# Substitutions in a minibinder against a bacterial DUF2147 protein

The target, a bacterial DUF2147 domain-containing protein: MKKINFYWIFIIIISESIFASEATLLGYWLTSESIVQIKHCENELCAQIEYIFVKEGVDPKSILDSNNTNPELQSRSLIGINLFEGFKKDIDVNKSIKGGRIYSPKEGKFFKAKLSLLKNGDLKVEGCVLFICDGEEWKPLIVTINPDGSHTAVLKNATE

The starting design, a 72-residue minibinder: DEEEFIEAFLFLYRRIKRIKDKKELEEYVEELERRYEEEKPDYPDLDESDIESIARLLAALIKKRLLELDDE

In silico complex, binder last:
Amino acid sequence: MKKINFYWIFIIIISESIFASEATLLGYWLTSESIVQIKHCENELCAQIEYIFVKEGVDPKSILDSNNTNPELQSRSLIGINLFEGFKKDIDVNKSIKGGRIYSPKEGKFFKAKLSLLKNGDLKVEGCVLFICDGEEWKPLIVTINPDGSHTAVLKNATE
Amino acid sequence: DEEEFIEAFLFLYRRIKRIKDKKELEEYVEELERRYEEEKPDYPDLDESDIESIARLLAALIKKRLLELDDE
């Protein structure tokens, strides 16, 4: 035990608390129909669709952004698109997160977004028109890349 | 404008359609009223006529949903 420094203990604790805000949102999330990765894209947060749950025999990449209001984007695969716009990395996860927009593939357009980190670790993700909101709760995942290149995903807080 | 109003109607319609019982419907209406009161400063261009139109649409959707839930 080389050094037990009273200031070192406080500095470590303070540092971890200060820099953990936006990192809480990073990672993989289970939605109703997909797996989304929240990550940094330059000075903003991105939410990239990584996987889409499909029926047996359907190629997930064949699921297109066909409802997009821009005809030039209708033939792109939903896998790989970014659902977030305008969420800067300096966000306070203890509050409702506003100021950005979310893309809805069903509606084919962006909506004003509200993100709320719930006490159970789920992320409430809402699209809004005026004060009227609709959305879902995304569940945190742990994703492992297997040696054969396949992916395994488990719920982060599953104790069962 | 009219496009935003149509989108608000579609949001209400879809959300109310997913409501499974009368208790949940009442809770949603209370949530809408609370959100409106908290967020109205963010919509200075939303006049009384716009609010009345939204309220009438909401009332119609609620009445329709209550009838559907009674038919179970």

The site lay mostly on the target's strands. Its Val129, Leu130, Phe131 and Ile132 formed a hydrophobic stretch running through a loop, with lysines and acidic residues nearby. The binder met this surface mainly with its first two helices.

Every structure and every effect on binding described here was computed, and none was measured. Each mutant was compared with its parent, the best design up to that point.

## R15Y

We begin on the binder's first helix, where Arg15, resting against the target's Asp134, became tyrosine. The mutant ranked worse and was set aside. It could not be placed reliably on the target, but a positive side chain probably suited the neighbouring carboxylate better than a neutral ring did.

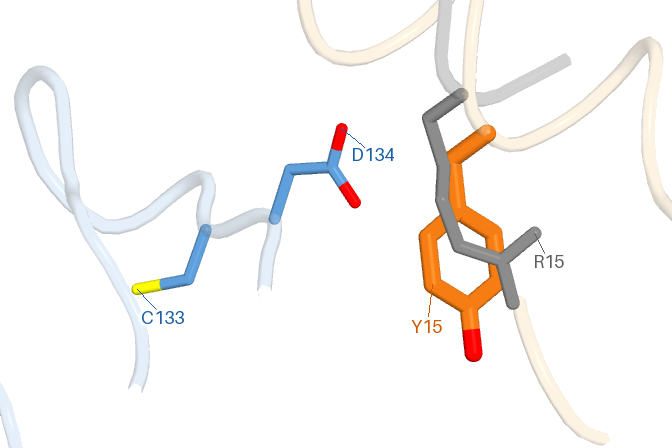
R15Y beside the target's Cys133 and Asp134, with the old side chain gray, the new one orange and target residues blue. Each close-up shows one of several predicted models, with close polar atoms joined by dashes; the text follows the consensus of the predictions, so the two can differ.

## E39L

On helix 2, leucine replaced Glu39, which only grazed the target's Lys114 and Phe131. Predicted binding was reduced, so glutamate stayed. No dependable model of the complex emerged, though an acid near the target's lysines may have helped even without close contact.

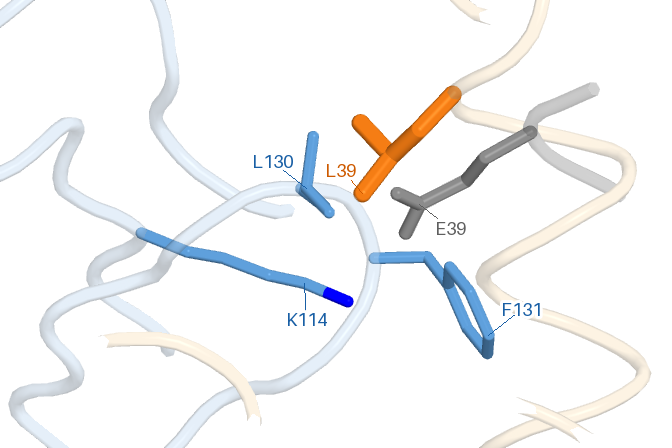
E39L near the target's Lys114, Leu130 and Phe131.

## E3Q

Glu3, on helix 1, had no lasting contact with the target and was changed to glutamine. The substitution was predicted to be neutral and was not kept. Gln3 found no partner either, suggesting that this charge mattered little.

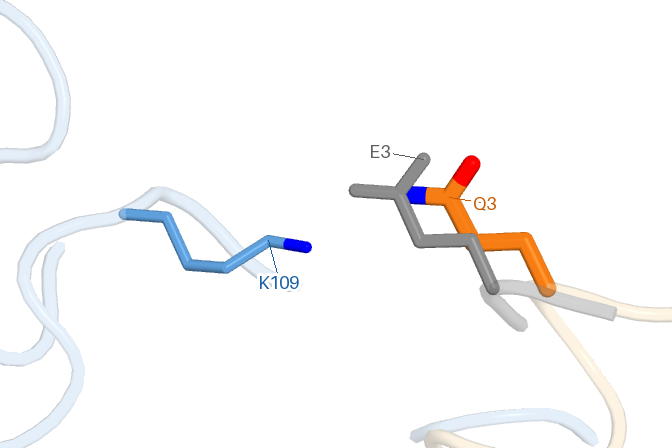
E3Q with the target's Lys109.

## E4D

Next door, the binder's Glu4, lying against the target's Leu130, was shortened to aspartate. Predicted binding was unchanged, and the parent remained. Asp4 still reached Leu130, so either length apparently served.

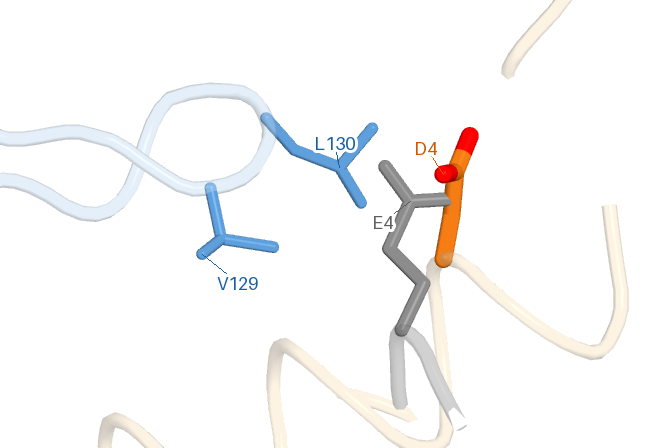
E4D beside the target's Val129 and Leu130.

## R35D

Arg35, on helix 2, formed a salt bridge with the target's Glu126 and touched Cys133, while sitting close to Lys114 and Lys124. Aspartate reversed its charge. This mutant ranked better and became the parent.

Asp35 paired with the target's Lys98 and Lys114, and the binder's Glu39 also gained a bridge to Lys98. The likely lesson was that the whole neighbourhood counted: arginine had an acidic partner, but the lysines around it would have repelled it.

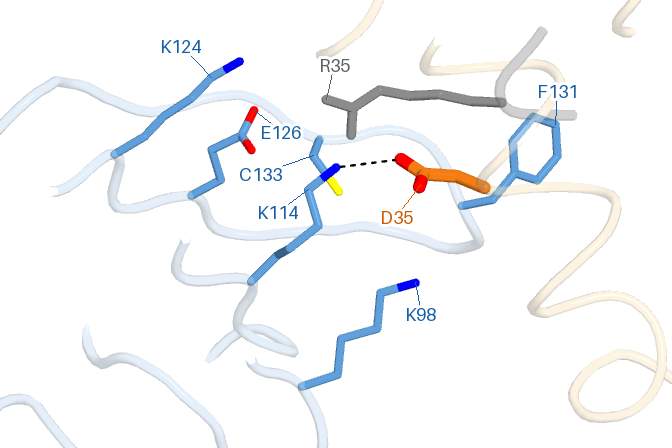
R35D among the target's Lys98, Lys114, Lys124 and Glu126.

## R15K/Y43A

Here the binder's Arg15, against the target's Asp134, became lysine, and its loop residue Tyr43 became alanine. The tyrosine had leaned on the target's Leu130 and Phe131, hydrogen bonding to their backbone and to Lys112. The pair ranked about level with the parent and was not adopted.

Ala43 lost those contacts, while Lys15 made a salt bridge with Asp134, and the binder's Ala8 and Phe11 picked up Leu130 and Ile132, respectively. Gains may have offset losses.

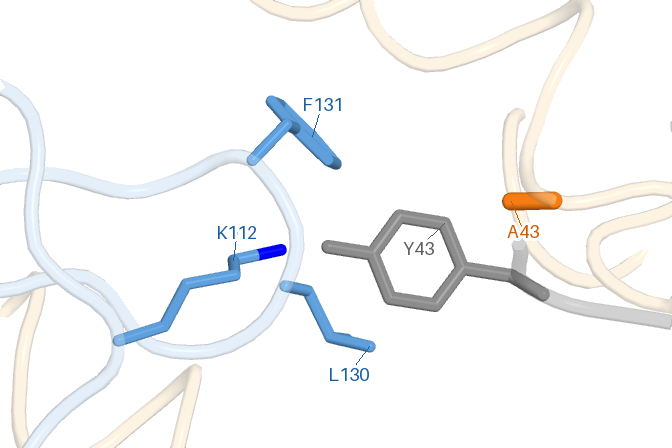
Y43A with the target's Lys112, Leu130 and Phe131.

## L12A/I54V

Two hydrophobic binder residues were trimmed together: Leu12, on helix 1 against the target's Ile132, and Ile54, on helix 3 against Phe131. The predicted effect was neutral, and neither was retained. Ala12 still met Ile132, Val54 just brushed it, and the binder's Phe11 now touched it too, so the packing seemed able to adjust.

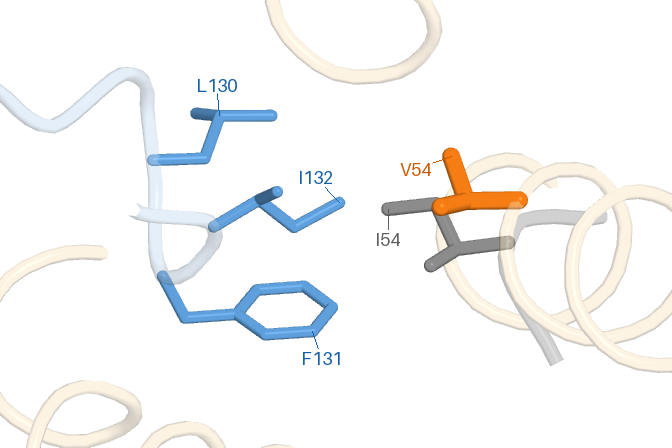
I54V near the target's Leu130, Phe131 and Ile132.

## V29A/D35N

On helix 2, alanine replaced Val29, which had no stable target contact, and asparagine replaced Asp35, the partner of the target's Lys98 and Lys114. Predicted binding stayed about the same, and the parent was kept.

Asn35 hydrogen bonded to Lys114 and the backbone of Phe131, and the binder's Leu58 reached Phe131 and Ile132. This hinted that the earlier gain at position 35 owed much to removing arginine, although the second substitution clouded the comparison.

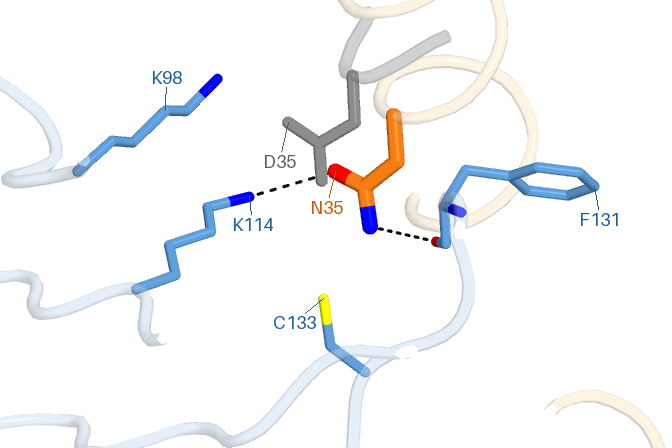
D35N with the target's Lys98, Lys114, Phe131 and Cys133.

## I19A/L57A

Ile19, in a binder loop, and Leu57, on helix 3, both became alanine. Neither had been in steady contact with the target. Predicted binding was greatly improved, and both were carried forward.

The alanines stayed clear of the target as well. Elsewhere, the binder's Ile54 gained contact with the target's Ile132, and its Tyr43 lost a hydrogen bond to the Phe131 backbone. These shifts did not explain so large a gain. The helices may have settled differently, and neither substitution could be credited alone.

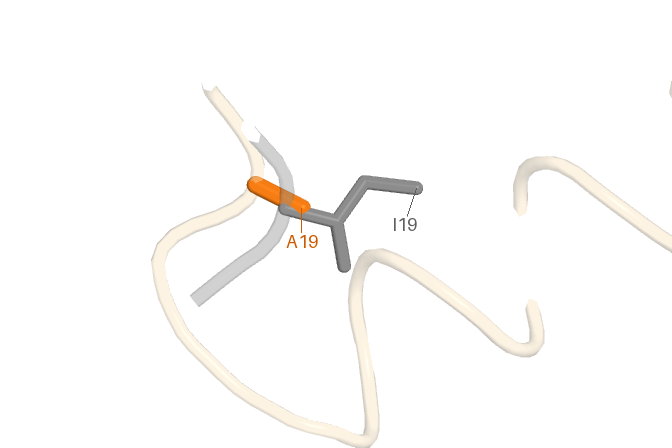
I19A, with no target residue near enough to draw.

## L32V

Leu32, on helix 2, sat against the target's Phe131 and Ile132 and was changed to the smaller valine. This was predicted to strengthen binding, and the mutant became the parent. Val32 kept both partners, while the binder's Ala8 now reached Ile132. Perhaps less bulk let the target's hydrophobic stretch fit more closely between the helices.

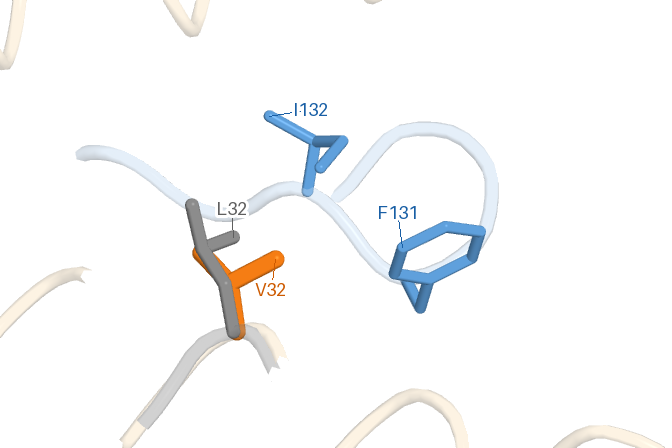
L32V against the target's Phe131 and Ile132.

## E7D

Back on helix 1, aspartate replaced Glu7, which bridged to the target's Lys109 and touched Val129. The mutant ranked worse and was dropped. Asp7 preserved both contacts, but the binder's Arg14 came near the target's Lys106, and its Asp35 lost Lys98. Holding the bridge with a shorter arm may have pulled the binder out of position.

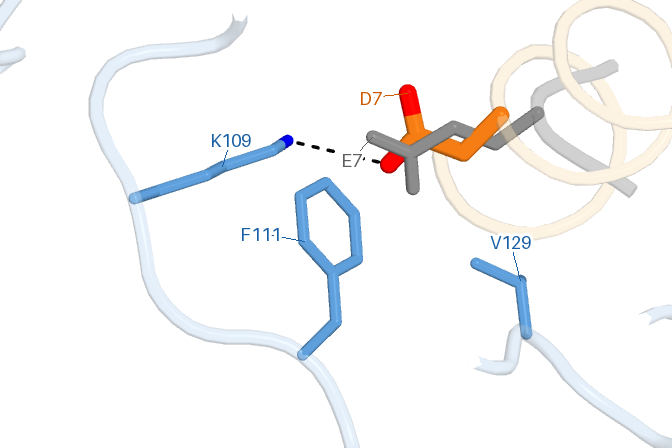
E7D with the target's Lys109, Phe111 and Val129.

## E4Y/F11L

In the same helix, Glu4, beside the target's Leu130, became tyrosine, and Phe11 became leucine. The phenylalanine had lain across the target's Phe111, Gly127, Cys128, Val129 and Asp134. The combination was predicted to be strongly deleterious and was discarded.

Tyr4 only skimmed Val129, and Leu11 touched Cys128, Val129 and Ile132 but missed Phe111, Gly127 and Asp134. Glycine leaves room for a flat ring to lie on a strand, so losing the ring was a plausible cause, though Tyr4 may have contributed.

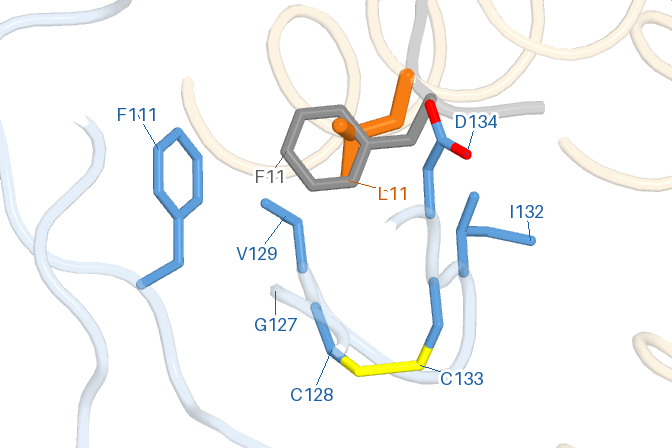
F11L with the target's Phe111, Gly127, Cys128, Val129 and Ile132.

## F11Y

The binder's Phe11, over the target's Phe111 and Gly127, was then changed by itself to tyrosine, adding a hydroxyl. Predicted binding fell sharply, so phenylalanine stayed. Tyr11 kept most neighbours and added Ile132 and Cys133, but left Gly127, and the binder's Asp35 lost its bridge to Lys98. The polar hydroxyl probably could not be accommodated without displacing the ring.

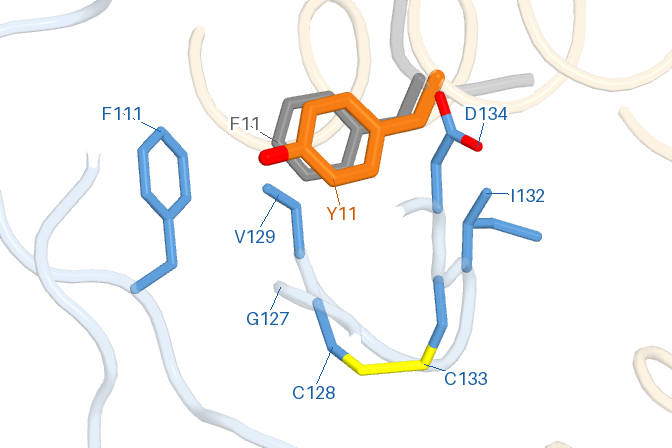
F11Y among the target's Phe111, Gly127, Val129, Ile132 and Cys133.

## Y28H

On helix 2, histidine replaced Tyr28, which hydrogen bonded to the backbone of the target's Cys133. This mutant ranked far worse and was not kept. His28 had no persistent target contact, and the binder's Val32 came away from Phe131 and Ile132. Histidine was presumably too short for a bond that had helped seat the helix.

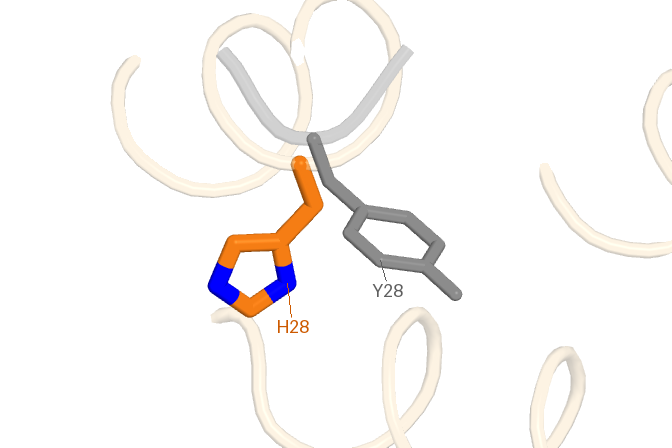
Y28H, with the old binder laid onto the new pose and no target residue close enough to draw.

## R18L/E31W

Leucine replaced Arg18 on helix 1, which paired with the target's Asp134 and hydrogen bonded to the Gly135 backbone. Tryptophan replaced Glu31 on helix 2, which paired with the target's Lys124, close to Glu126. Together they were predicted to weaken binding greatly, and the parent stood.

The modelled placement was too uncertain to read contacts from. Exchanging charged partners for hydrophobic bulk was a likely cost, but it could not be assigned to either position.

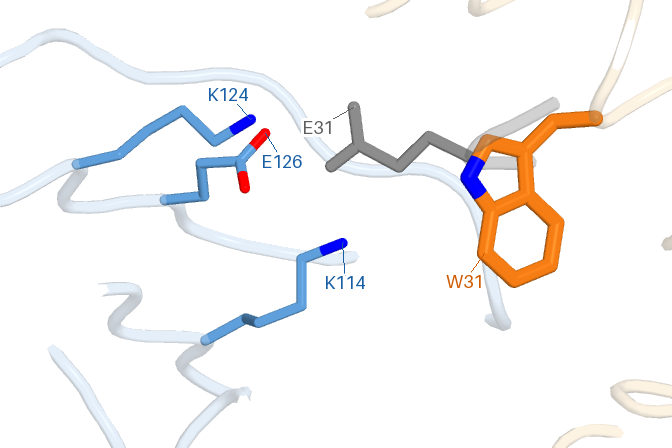
E31W, with the mutant laid onto the parent's pose, near the target's Lys114, Lys124 and Glu126.

## E31T/D35E

The binder's Glu31, paired with the target's Lys124, became threonine, while its Asp35, paired with Lys98 and Lys114, was lengthened to glutamate. Predicted binding was much reduced, and neither was adopted.

Thr31 made no steady contact, and Glu35 held only Lys114. The binder's Tyr28 also lost its bond to Cys133, and its Val32 left Ile132. Either substitution, or both, may have unsettled helix 2.

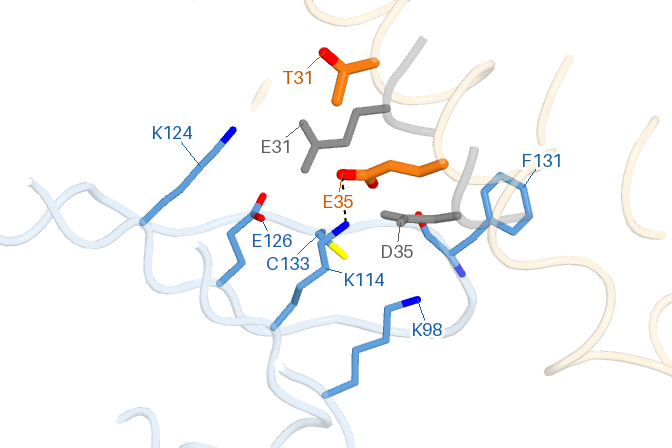
D35E and E31T among the target's Lys98, Lys114, Lys124 and Glu126.

## F11W

Tryptophan put a larger ring in place of the binder's Phe11, against the target's Phe111, Gly127, Cys128, Val129 and Asp134. The mutant ranked far worse, leaving the parent in place. Trp11 touched the same residues, so its own contacts did not explain the result. The binder's Phe5 lost Leu130 and its Asp35 lost Lys98, suggesting that the extra bulk shifted the wider interface.

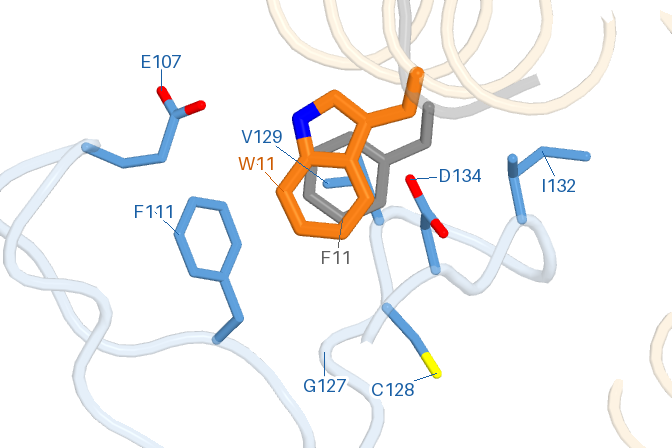
F11W with the target's Phe111, Gly127, Cys128, Val129 and Asp134.

## The design with I19A/L32V/R35D/L57A

The best design overall, which ranked far better than the start: DEEEFIEAFLFLYRRIKRAKDKKELEEYVEEVERDYEEEKPDYPDLDESDIESIARALAALIKKRLLELDDE

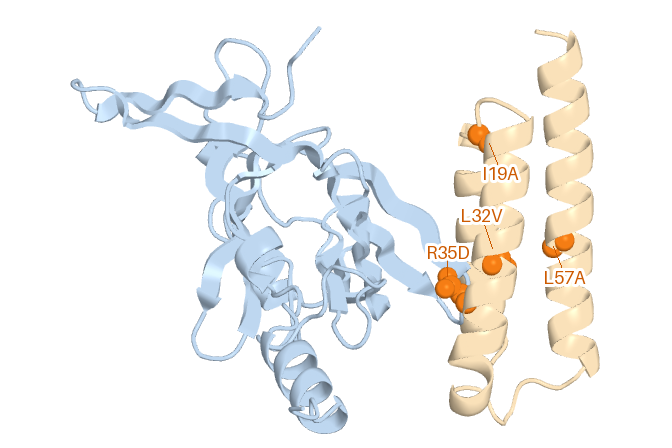
The whole final complex, with the target pale blue, the binder pale orange and side chains that differ from the start as orange spheres.

So what did this target want from a binder? On helix 1, the predictions favored phenylalanine at position 11, over the target's Phe111, Gly127 and Val129. Around it they favored long charged side chains: Glu7 facing the target's Lys109, and positive residues at 14, 15 and 18 facing Glu107 and Asp134, although Arg14 was never varied and Arg18 never alone.

On helix 2, they favored Tyr28 reaching the target's Cys133 backbone and a compact Val32 against Phe131 and Ile132. Acids at binder positions 31, 35, 38 and 39 met the target's lysines, with asparagine apparently tolerated at 35. Away from the interface, alanines at 19 and 57 were favored as a pair.

The predictions argued against arginine at 35, tyrosine at 15, shorter side chains at 7 or 28, hydrophobic replacements for the charged contacts, and any of the tested alternatives to the plain phenyl ring at 11.